Substitutions in an antibody Fv against a plasmid stabilization system protein

The target was a plasmid stabilization system protein from Aquisphaera giovannonii, or possibly one domain of it. Its site centred on short helical stretches, the loop between them and the neighbouring strands, a surface rich in charged and polar side chains. All structures and binding effects described here were computed rather than measured, and the predictions may be mistaken.

Target sequence: MSVSRRSPAYQIDGRVSIALDALDERQRRAVGAMIANRDRFLESTSDPSRIRKISRTRPLYALEAPDGLRVIYSHVGDEIVVMDLMHQATLDQFRRKTSLPNDRRVKGEEIHQEVS

Starting Fv: VH: EVQLQESGPSLVKPSQTLSLTCSVTGDSVSSNNWSWIRKFPGNKLEYMGYIRYDGDTNYHPSLKSRISITRDTSKNQYYLQLNSVTTEDTATYYCARSNLDYWGQGTSVTVSS VL: DIVLTQSPATLSVTPGDSVSLSCRASQSTLLPMHWYQQKSHESPRLLIKYTSKLASGIPSRFSGSGSGTDFTLSINSVETEDFGMYFCQQAHGLTVTFGGGTKLEIK

Folding the sequences together gives this model.
């Protein structure tokens, strides 16, 4: 049986399946529901406050997931590719190495934390 | 039921800072993400930006040098500060939950000498 | 950047008419479209989320459809309470864009 690739609009990279297997059952169910299919994914990404752009030049984004997890994906025209799943701390390490400027510098808590 | 209510001045002079408060009931500012939207004369809507439950913010590029969105979780409020206003900032300002399902009543702000 | 163009700018109808309001995105992203109603002196109200899902409390005479670049809000048998402004909205990445609006007014 051969699988011929038609222009699929939604793809999940095998790295995501491996990463899901490493989660506990609750986390796996929560993240799995978010990425289960194109419609669920589009619902999860319809609020821009849950998304961060992680590359200045490429259409790469991180979708917020429970427990500090981040779903890494690309969206170009009709195509969505769910590429990776990692913890925010891991994503922060990669971003320091890639010189994407100041995606963490603009936090509203700066004003409130000065008072505490 | 989630309710949002804007408060602040209705008249601000050019070059001054516009400061607005959104008071939230029925939900927690620390549990969700919250946004500011404005409607210009002529019915054009502009999404100004948001503050997340963790304090992270993002702003419309045209406003990036003059806008600040902050919060006070103990008062269950979040705030808009827009510096160096001009007459082009005259609009009705709305606070809303970031997925835009609940909006405040709106507050009309005129920037005029 | 994505631009949302609503047409017509003004639509004059008699109560009981059925109407369709158009929202066209400048590029196809397969993203869902959301629709809001704003009556005179009120705040915007969510009508349709995710292209075709009615928001809570919205009468079934409202419906949404579309995909790609072409989206439609339909009102079956317009009632007098339906007159006002209608806005489409889409989020793509970190950007939230609203259409310019369609005014639905009594003929």
């Amino acid at each position: 049986m051969s699988v011929s690739r038609r222009s699929p609009a939604y793809q999940i990279d095998g790295r995501v399946s491996i990463a899901l297997d490493a989660l506990d059952e609750r986390q796996r169910r929560a993240v799995g529901a978010m990425i289960a299919n194109r419609d669920r994914f589009l619902e999860s990404t319809s609020d821009p406050s849950r998304i961060r752009k992680i590359s200045r030049t490429r259409p790469l984004y991180a979708l917020e997931a429970p427990d500090g997890l981040r779903v890494i994906y690309s969206h170009v025209g009709d195509e969505i590719v769910v590429m990776d799943l990692m913890h925010q701390a891991t994503l922060d390490q990669f971003r320091r190495k890639t010189s994407l400027p100041n995606d963490r510098r603009v936090k509203g808590e700066e004003i409130h934390q000065e008072v505490s | 039921e989630v309710q949002l209510q804007e408060s602040g001045p209705s008249l601000v002079k050019p070059s001054q800072t516009l400061s607005l408060t959104c008071s939230v009931t029925g939900d927690s500012v620390s549990s969700n993400n919250w946004s500011w939207i404005r409607k210009f004369p002529g019915n054009k809507l502009e999404y100004m930006g948001y503050i997340r439950y963790d304090g992270d913010t993002n702003y419309h590029p045209s406003l990036k040098s003059r806008i600040s969105i902050t919060r006070d979780t103990s008062k269950n409020q979040y705030y808009l500060q827009l510096n160096s206003v001009t007459t082009e900032d005259t609009a009705t300002y709305y606070c809303a939950r970031s997925n835009l399902d609940y909006w405040g009543q709106g507050t009309s702000v005129t920037v005029s000498s | 950047d994505i631009v949302l163009t609503q047409s017509p700018a003004t639509l004059s109808v008699t109560p009981g008419d059925s109407v369709s309001l158009s929202c066209r995105a400048s590029q196809s992203t397969l993203l869902p479209m959301h629709w809001y109603q704003q009556k005179s002196h009120e705040s915007p109200r969510l009508l349709i989320k995710y292209t075709s899902k009615l928001a809570s409390g919205i009468p079934s005479r409202f419906s949404g459809s579309g995909s790609g670049t072409d989206f439609t809000l339909s009102i079956n048998s317009v009632e007098t309470e339906d007159f006002g402004m209608y806005f489409c909205q889409q989020a793509h990445g970190l950007t939230v864009t609203f259409g310019g609006g369609t005014k639905l007014e009594i003929k």

HC and LC mark the binder's heavy and light chains, each numbered sequentially rather than by an antibody scheme. Each design was made from the parent, meaning the best design up to that point.

Once HC R52N was introduced, the Fv became a far weaker binder in the prediction. HC Arg52, in CDR-H2, had formed a salt bridge with target Glu64 and a hydrogen bond to the backbone of target Ser49, despite lying near target Arg52 and Arg70. The variant could not be placed reliably on the target. Asparagine, short and neutral, presumably supplied neither the reach nor the charge.

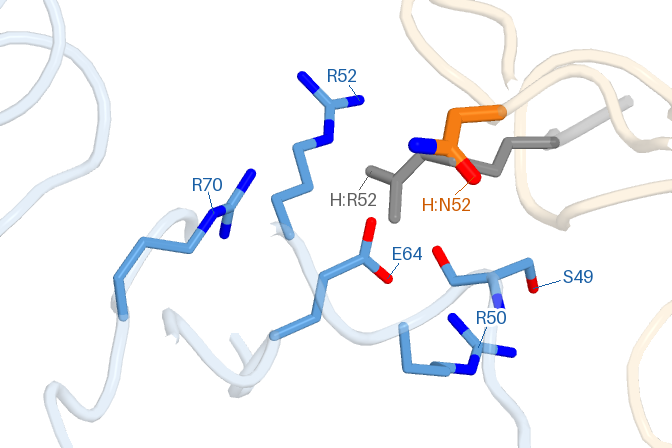
HC R52N, with the old side chain in gray, the new one in orange, and target Ser49, Arg50, Arg52, Glu64 and Arg70 in blue. The close-ups each come from a single predicted structure, whose polar contacts are dashed; the text counts only contacts that most of the models share.

When LC Y50W was introduced, the modelled complex was weaker. In CDR-L2, tryptophan rested against target Glu43 as tyrosine had, but HC Ser98 lost its hydrogen bonds to target Asp47 and Ser49. The larger ring may have disturbed the fit of the neighbouring heavy chain.

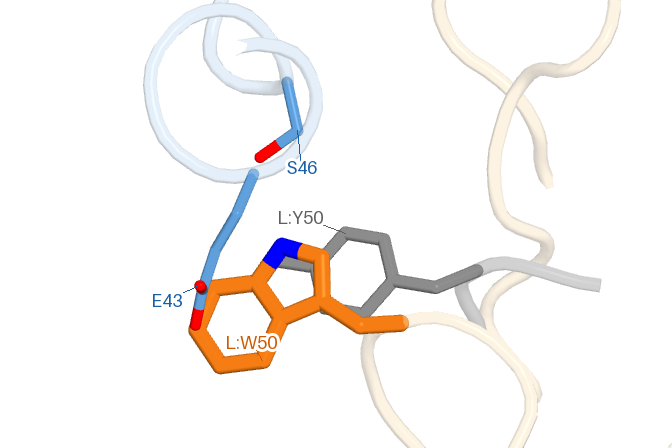
LC Y50W beside target Glu43 and Ser46.

Relative to the parent, HC N32K was predicted to bind better, and it was carried forward. Neither residue at this CDR-H1 position held a lasting contact with the target, although HC Arg52 gained packing against target Glu64. An indirect effect on the nearby loops was possible, but the contacts did not establish the cause.

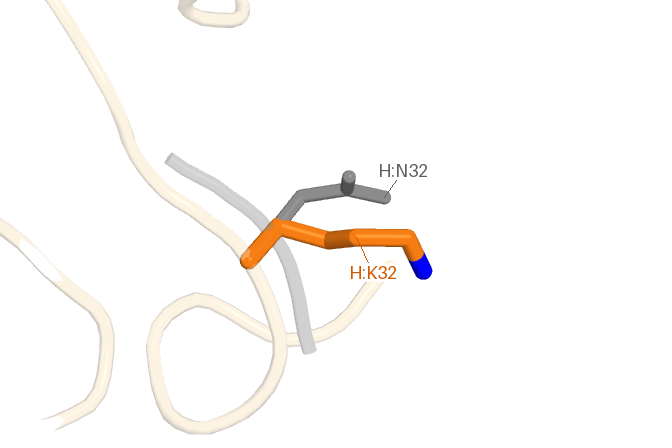
HC N32K, with no target residue near enough to be drawn.

Once LC M33A was introduced, the Fv became a weaker predicted binder. Neither methionine nor alanine at this CDR-L1 position engaged the target steadily. New packing elsewhere, of HC Asp56 on target Arg52 and LC Tyr50 on target Ser46, did not explain the decline. Methionine may have supported the loop from within, filling space that alanine could not.

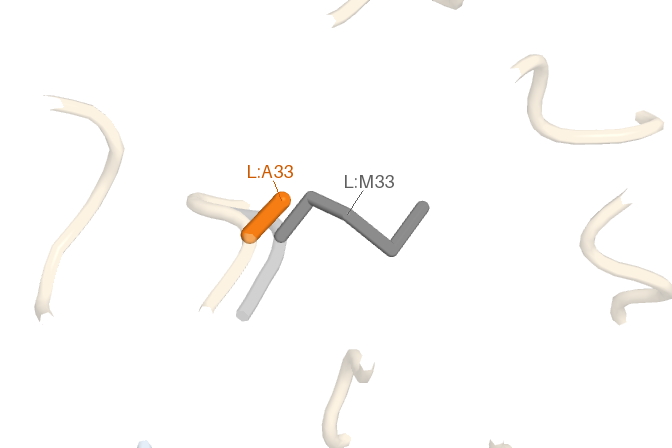
LC M33A, with no target residue within drawing distance.

When HC S98L was introduced, the computed complex was far weaker. The hydroxyl of HC Ser98, in CDR-H3, had suited a polar spot, where the residue hydrogen-bonded to target Asp47 and Ser49. With leucine, no dependable binding arrangement emerged. A branched hydrocarbon offers these partners no hydrogen bonds, and it probably crowded them as well.

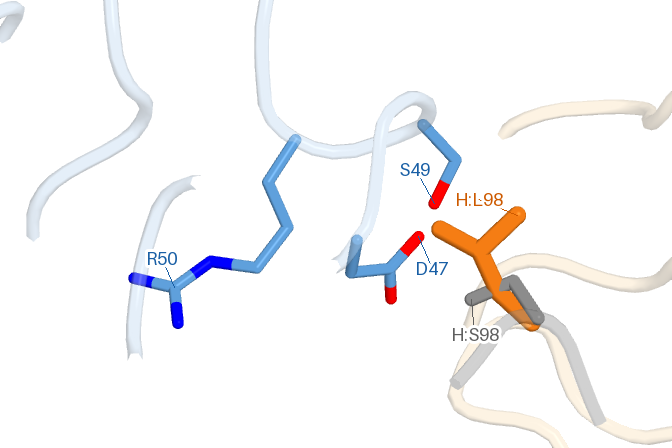
HC S98L laid onto the parent's pose, with target Asp47, Ser49 and Arg50.

Relative to the parent, LC L30F was expected to bind about the same. Leucine in CDR-L1 had lain against target Arg38 and Asp78. Phenylalanine lay against target Pro8 and Asp78, the pose moved, and HC Arg52 lost its packing on target Glu64. The backbone hydrogen bond to target Arg38 survived, so the substitution seemed to trade one modest contact for another. The parent was kept.

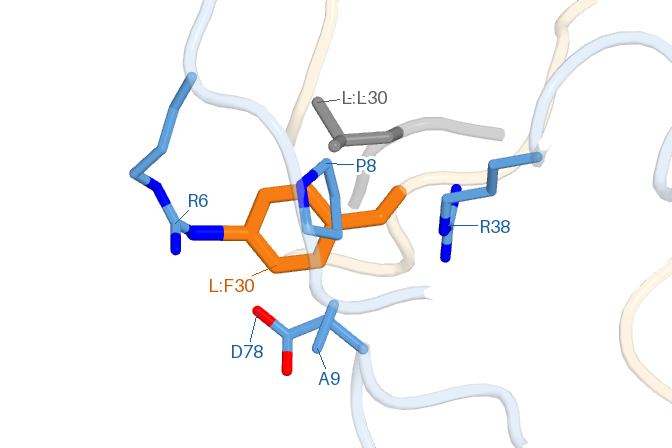
LC L30F among target Arg6, Pro8, Ala9, Arg38 and Asp78.

Once HC Y50R was introduced, the modelled Fv became a much weaker binder. The CDR-H2 tyrosine had packed against target Pro48 and Ser49, whereas the arginine variant had no trustworthy placement. Aromatic rings pair well with proline, and a flexible, charged chain was probably a poor replacement for that flat surface.

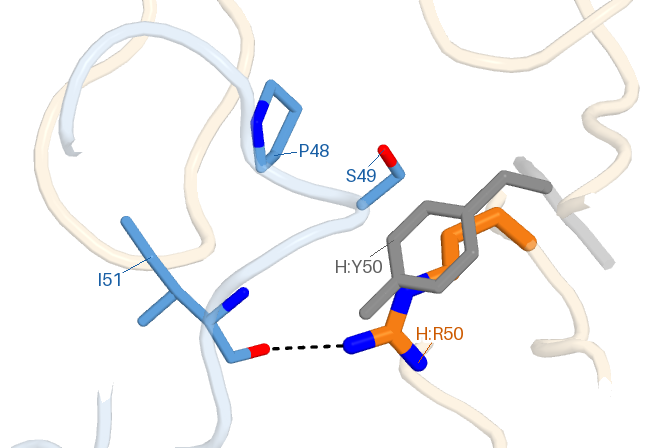
HC Y50R with target Pro48, Ser49 and Ile51.

When LC Y50S was introduced, the predicted complex was weaker. Serine still touched target Glu43, but the Fv shifted, LC His34 gained a hydrogen bond to target Ser46, and HC Arg52 no longer packed against target Glu64. Since both tryptophan and serine fell short, tyrosine seemed to have the size and shape that seated this part of the interface.

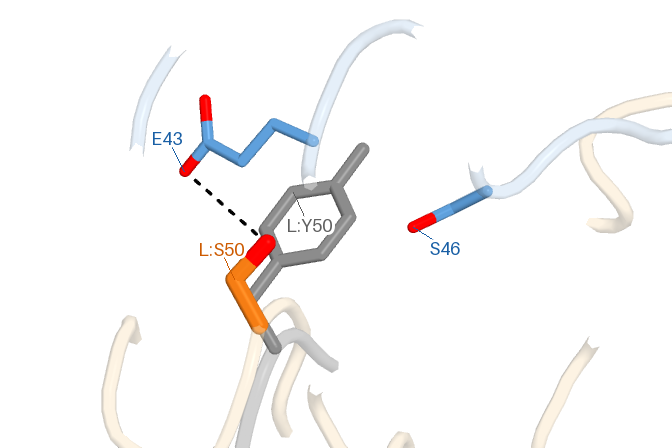
LC Y50S beside target Glu43 and Ser46.

Relative to the parent, HC S98Q was predicted to bind far worse. Where serine had hydrogen-bonded to target Asp47 and Ser49, glutamine left the whole binding geometry uncertain. Glutamine can both donate and accept hydrogen bonds, so polarity alone was apparently insufficient. Together with leucine, it pointed to a limit on size.

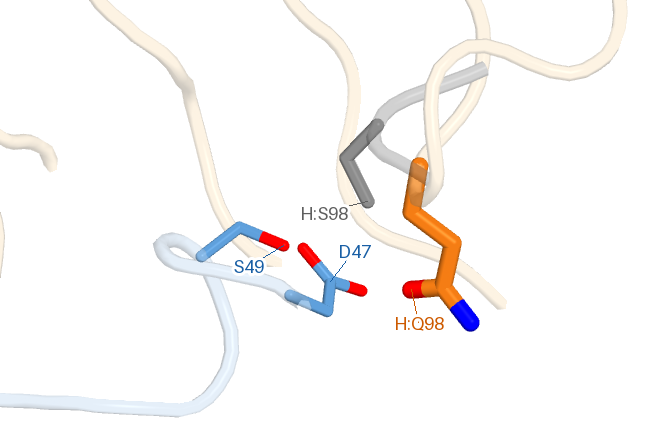
HC S98Q with target Asp47 and Ser49.

Once HC Y53N was introduced, the Fv became neither appreciably tighter nor weaker in the prediction. This CDR-H2 tyrosine had hydrogen-bonded to target Glu64 and Arg70 and leaned on the glutamate, while asparagine kept no persistent contact. In the altered pose, HC Arg52 lost its packing on target Glu64, but HC Asp54 formed a salt bridge with target Arg52 and HC Tyr50 hydrogen-bonded to the backbone of target Pro48. These gains may have offset the losses. The substitution was not retained.

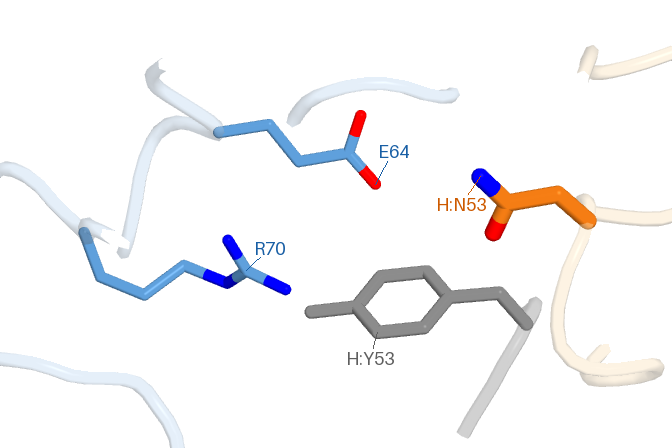
HC Y53N with target Glu64 and Arg70.

When HC D56E was introduced, the computed complex was about as tight as before. Glutamate preserved the salt bridge from CDR-H2 to target Arg52 and also packed against that residue. LC Tyr50 gained contact with target Ser46, while HC Arg52 lost its packing on target Glu64. Either length of acidic side chain apparently served, and the parent kept its aspartate.

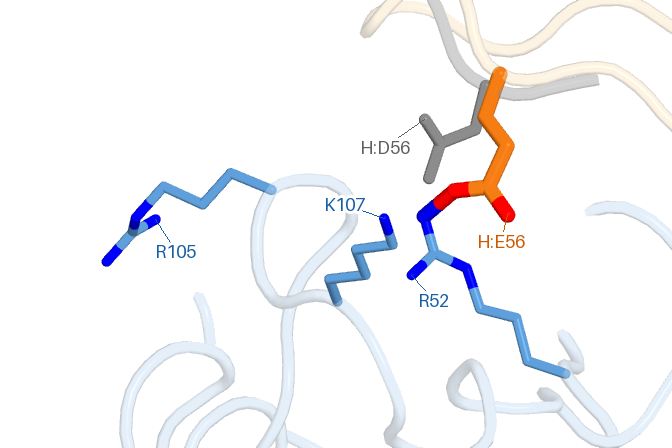
HC D56E near target Arg52, Arg105 and Lys107.

Relative to the parent, HC S98R was expected to bind far worse. Arginine might in principle pair with target Asp47, but no credible pose replaced the one in which serine had bonded to that residue and target Ser49. Hydrophobic, neutral polar and charged replacements had now fared alike, which made their shared bulk the likeliest cause.

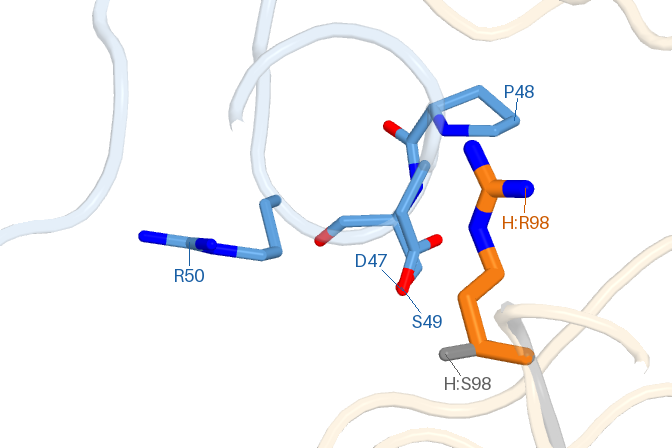
HC S98R laid onto the parent's pose, with target Asp47, Pro48, Ser49 and Arg50.

Once LC A91P was introduced, the Fv became a far weaker predicted binder. Proline in CDR-L3 met target Ser46 as alanine had, but the pose changed, and packing was lost between LC Pro32 and target Leu42 and between HC Arg52 and target Glu64. Proline restricts the backbone and removes its amide hydrogen, so it may have reshaped the loop even though the local contact remained.

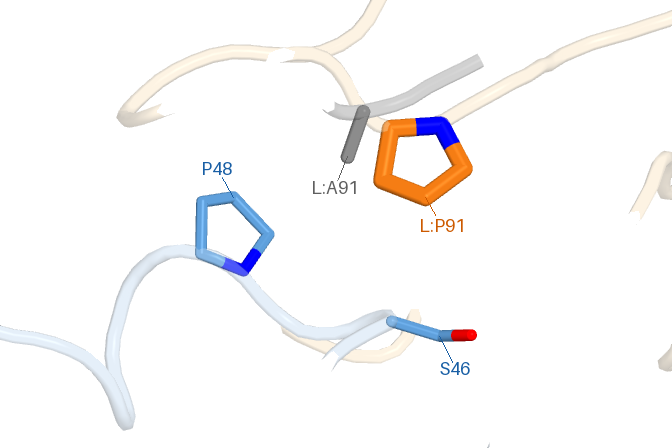
LC A91P with target Ser46 and Pro48.

When LC H34I was introduced, the modelled complex was far weaker. Histidine, at the end of CDR-L1, had only grazed target Ser46, yet the isoleucine variant could not be positioned with confidence. So slight a contact did not explain the loss. This position usually lies near the junction of the variable domains, where a beta-branched side chain may have upset the support for the binding loops.

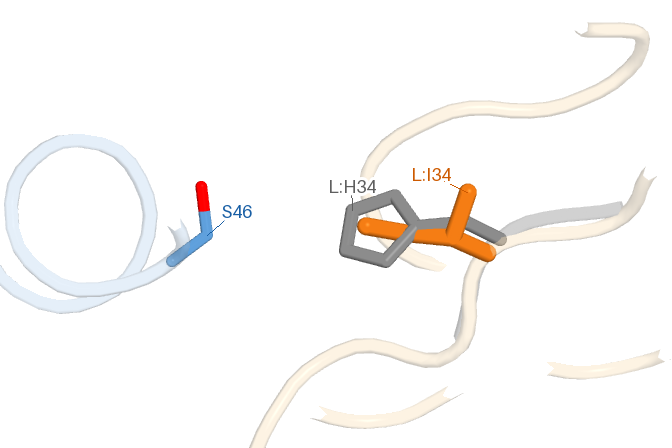
LC H34I beside target Ser46.

Relative to the parent, HC N58G was predicted to bind far better, and it was carried forward. Asparagine in CDR-H2 had made no stable target contact, and glycine merely brushed target Gln113 and Val115 in the C-terminal tail. The larger changes occurred around it as the pose shifted. Framework residue HC Tyr47 now packed against target Pro48 and Val115, and HC Tyr50 exchanged its packing on target Pro48 for a hydrogen bond to target Gln113. HC Arg52 lost its packing on target Glu64 but also escaped the nearby like charge of target Arg52. Removing the side chain probably made room for the tail to lie along the heavy chain, although the backbone freedom of glycine may also have helped.

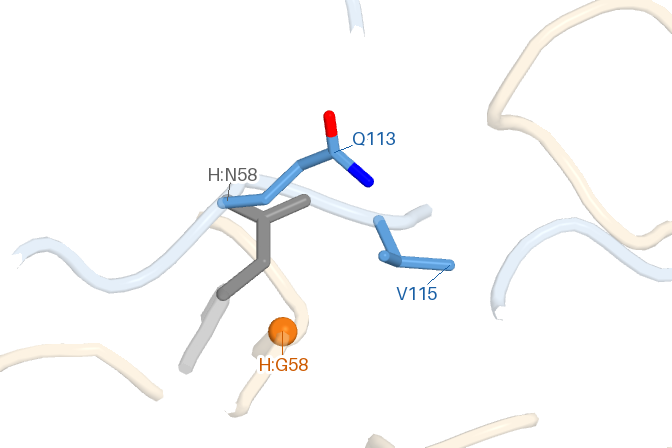
HC N58G with target Gln113 and Val115.

The best design overall was HC N32K+N58G, with an unchanged light chain, and it was predicted to bind far better than the starting Fv.

Final Fv: VH: EVQLQESGPSLVKPSQTLSLTCSVTGDSVSSKNWSWIRKFPGNKLEYMGYIRYDGDTGYHPSLKSRISITRDTSKNQYYLQLNSVTTEDTATYYCARSNLDYWGQGTSVTVSS VL: DIVLTQSPATLSVTPGDSVSLSCRASQSTLLPMHWYQQKSHESPRLLIKYTSKLASGIPSRFSGSGSGTDFTLSINSVETEDFGMYFCQQAHGLTVTFGGGTKLEIK

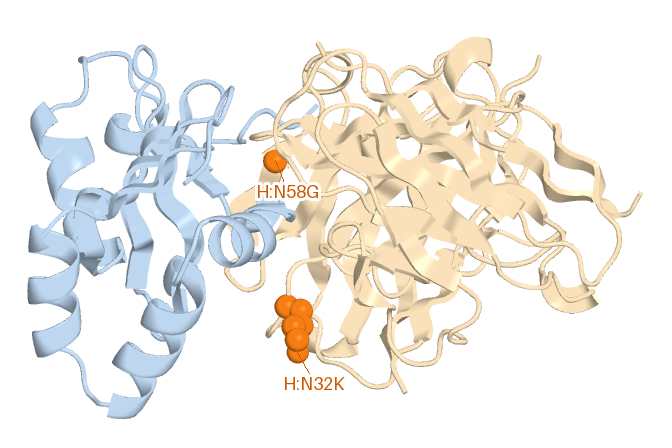
The whole final complex, with the target in pale blue, the binder in pale orange and the side chains that differ from the start as orange spheres.

In this confidently modelled interface, the target's tail ran along CDR-H2 and the adjoining framework. Hydrogen bonds between backbones joined HC Thr57, Tyr59 and His60 to the stretch from target Gln113 to Val115, and joined LC Leu94 to target Ser116. HC Lys64 formed a salt bridge with target Glu114.

Taken together, the predictions favored a binder that fitted closely around target Asp47, Pro48 and Ser49 and left room for the tail. That meant a small hydrogen-bonding serine at HC 98, an aromatic ring at HC 50, a long, positive arginine at HC 52 reaching target Glu64, and glycine at HC 58. They also favored tyrosine at LC 50 against target Glu43 and, for less clear reasons, lysine at HC 32. LC 30, HC 53 and HC 56 each tolerated the substitution tried, without gain. The predictions argued against bulk at HC 98, proline at LC 91, and the replacements tried for LC Met33 and His34, residues that seemed to matter despite having little or no contact with the target.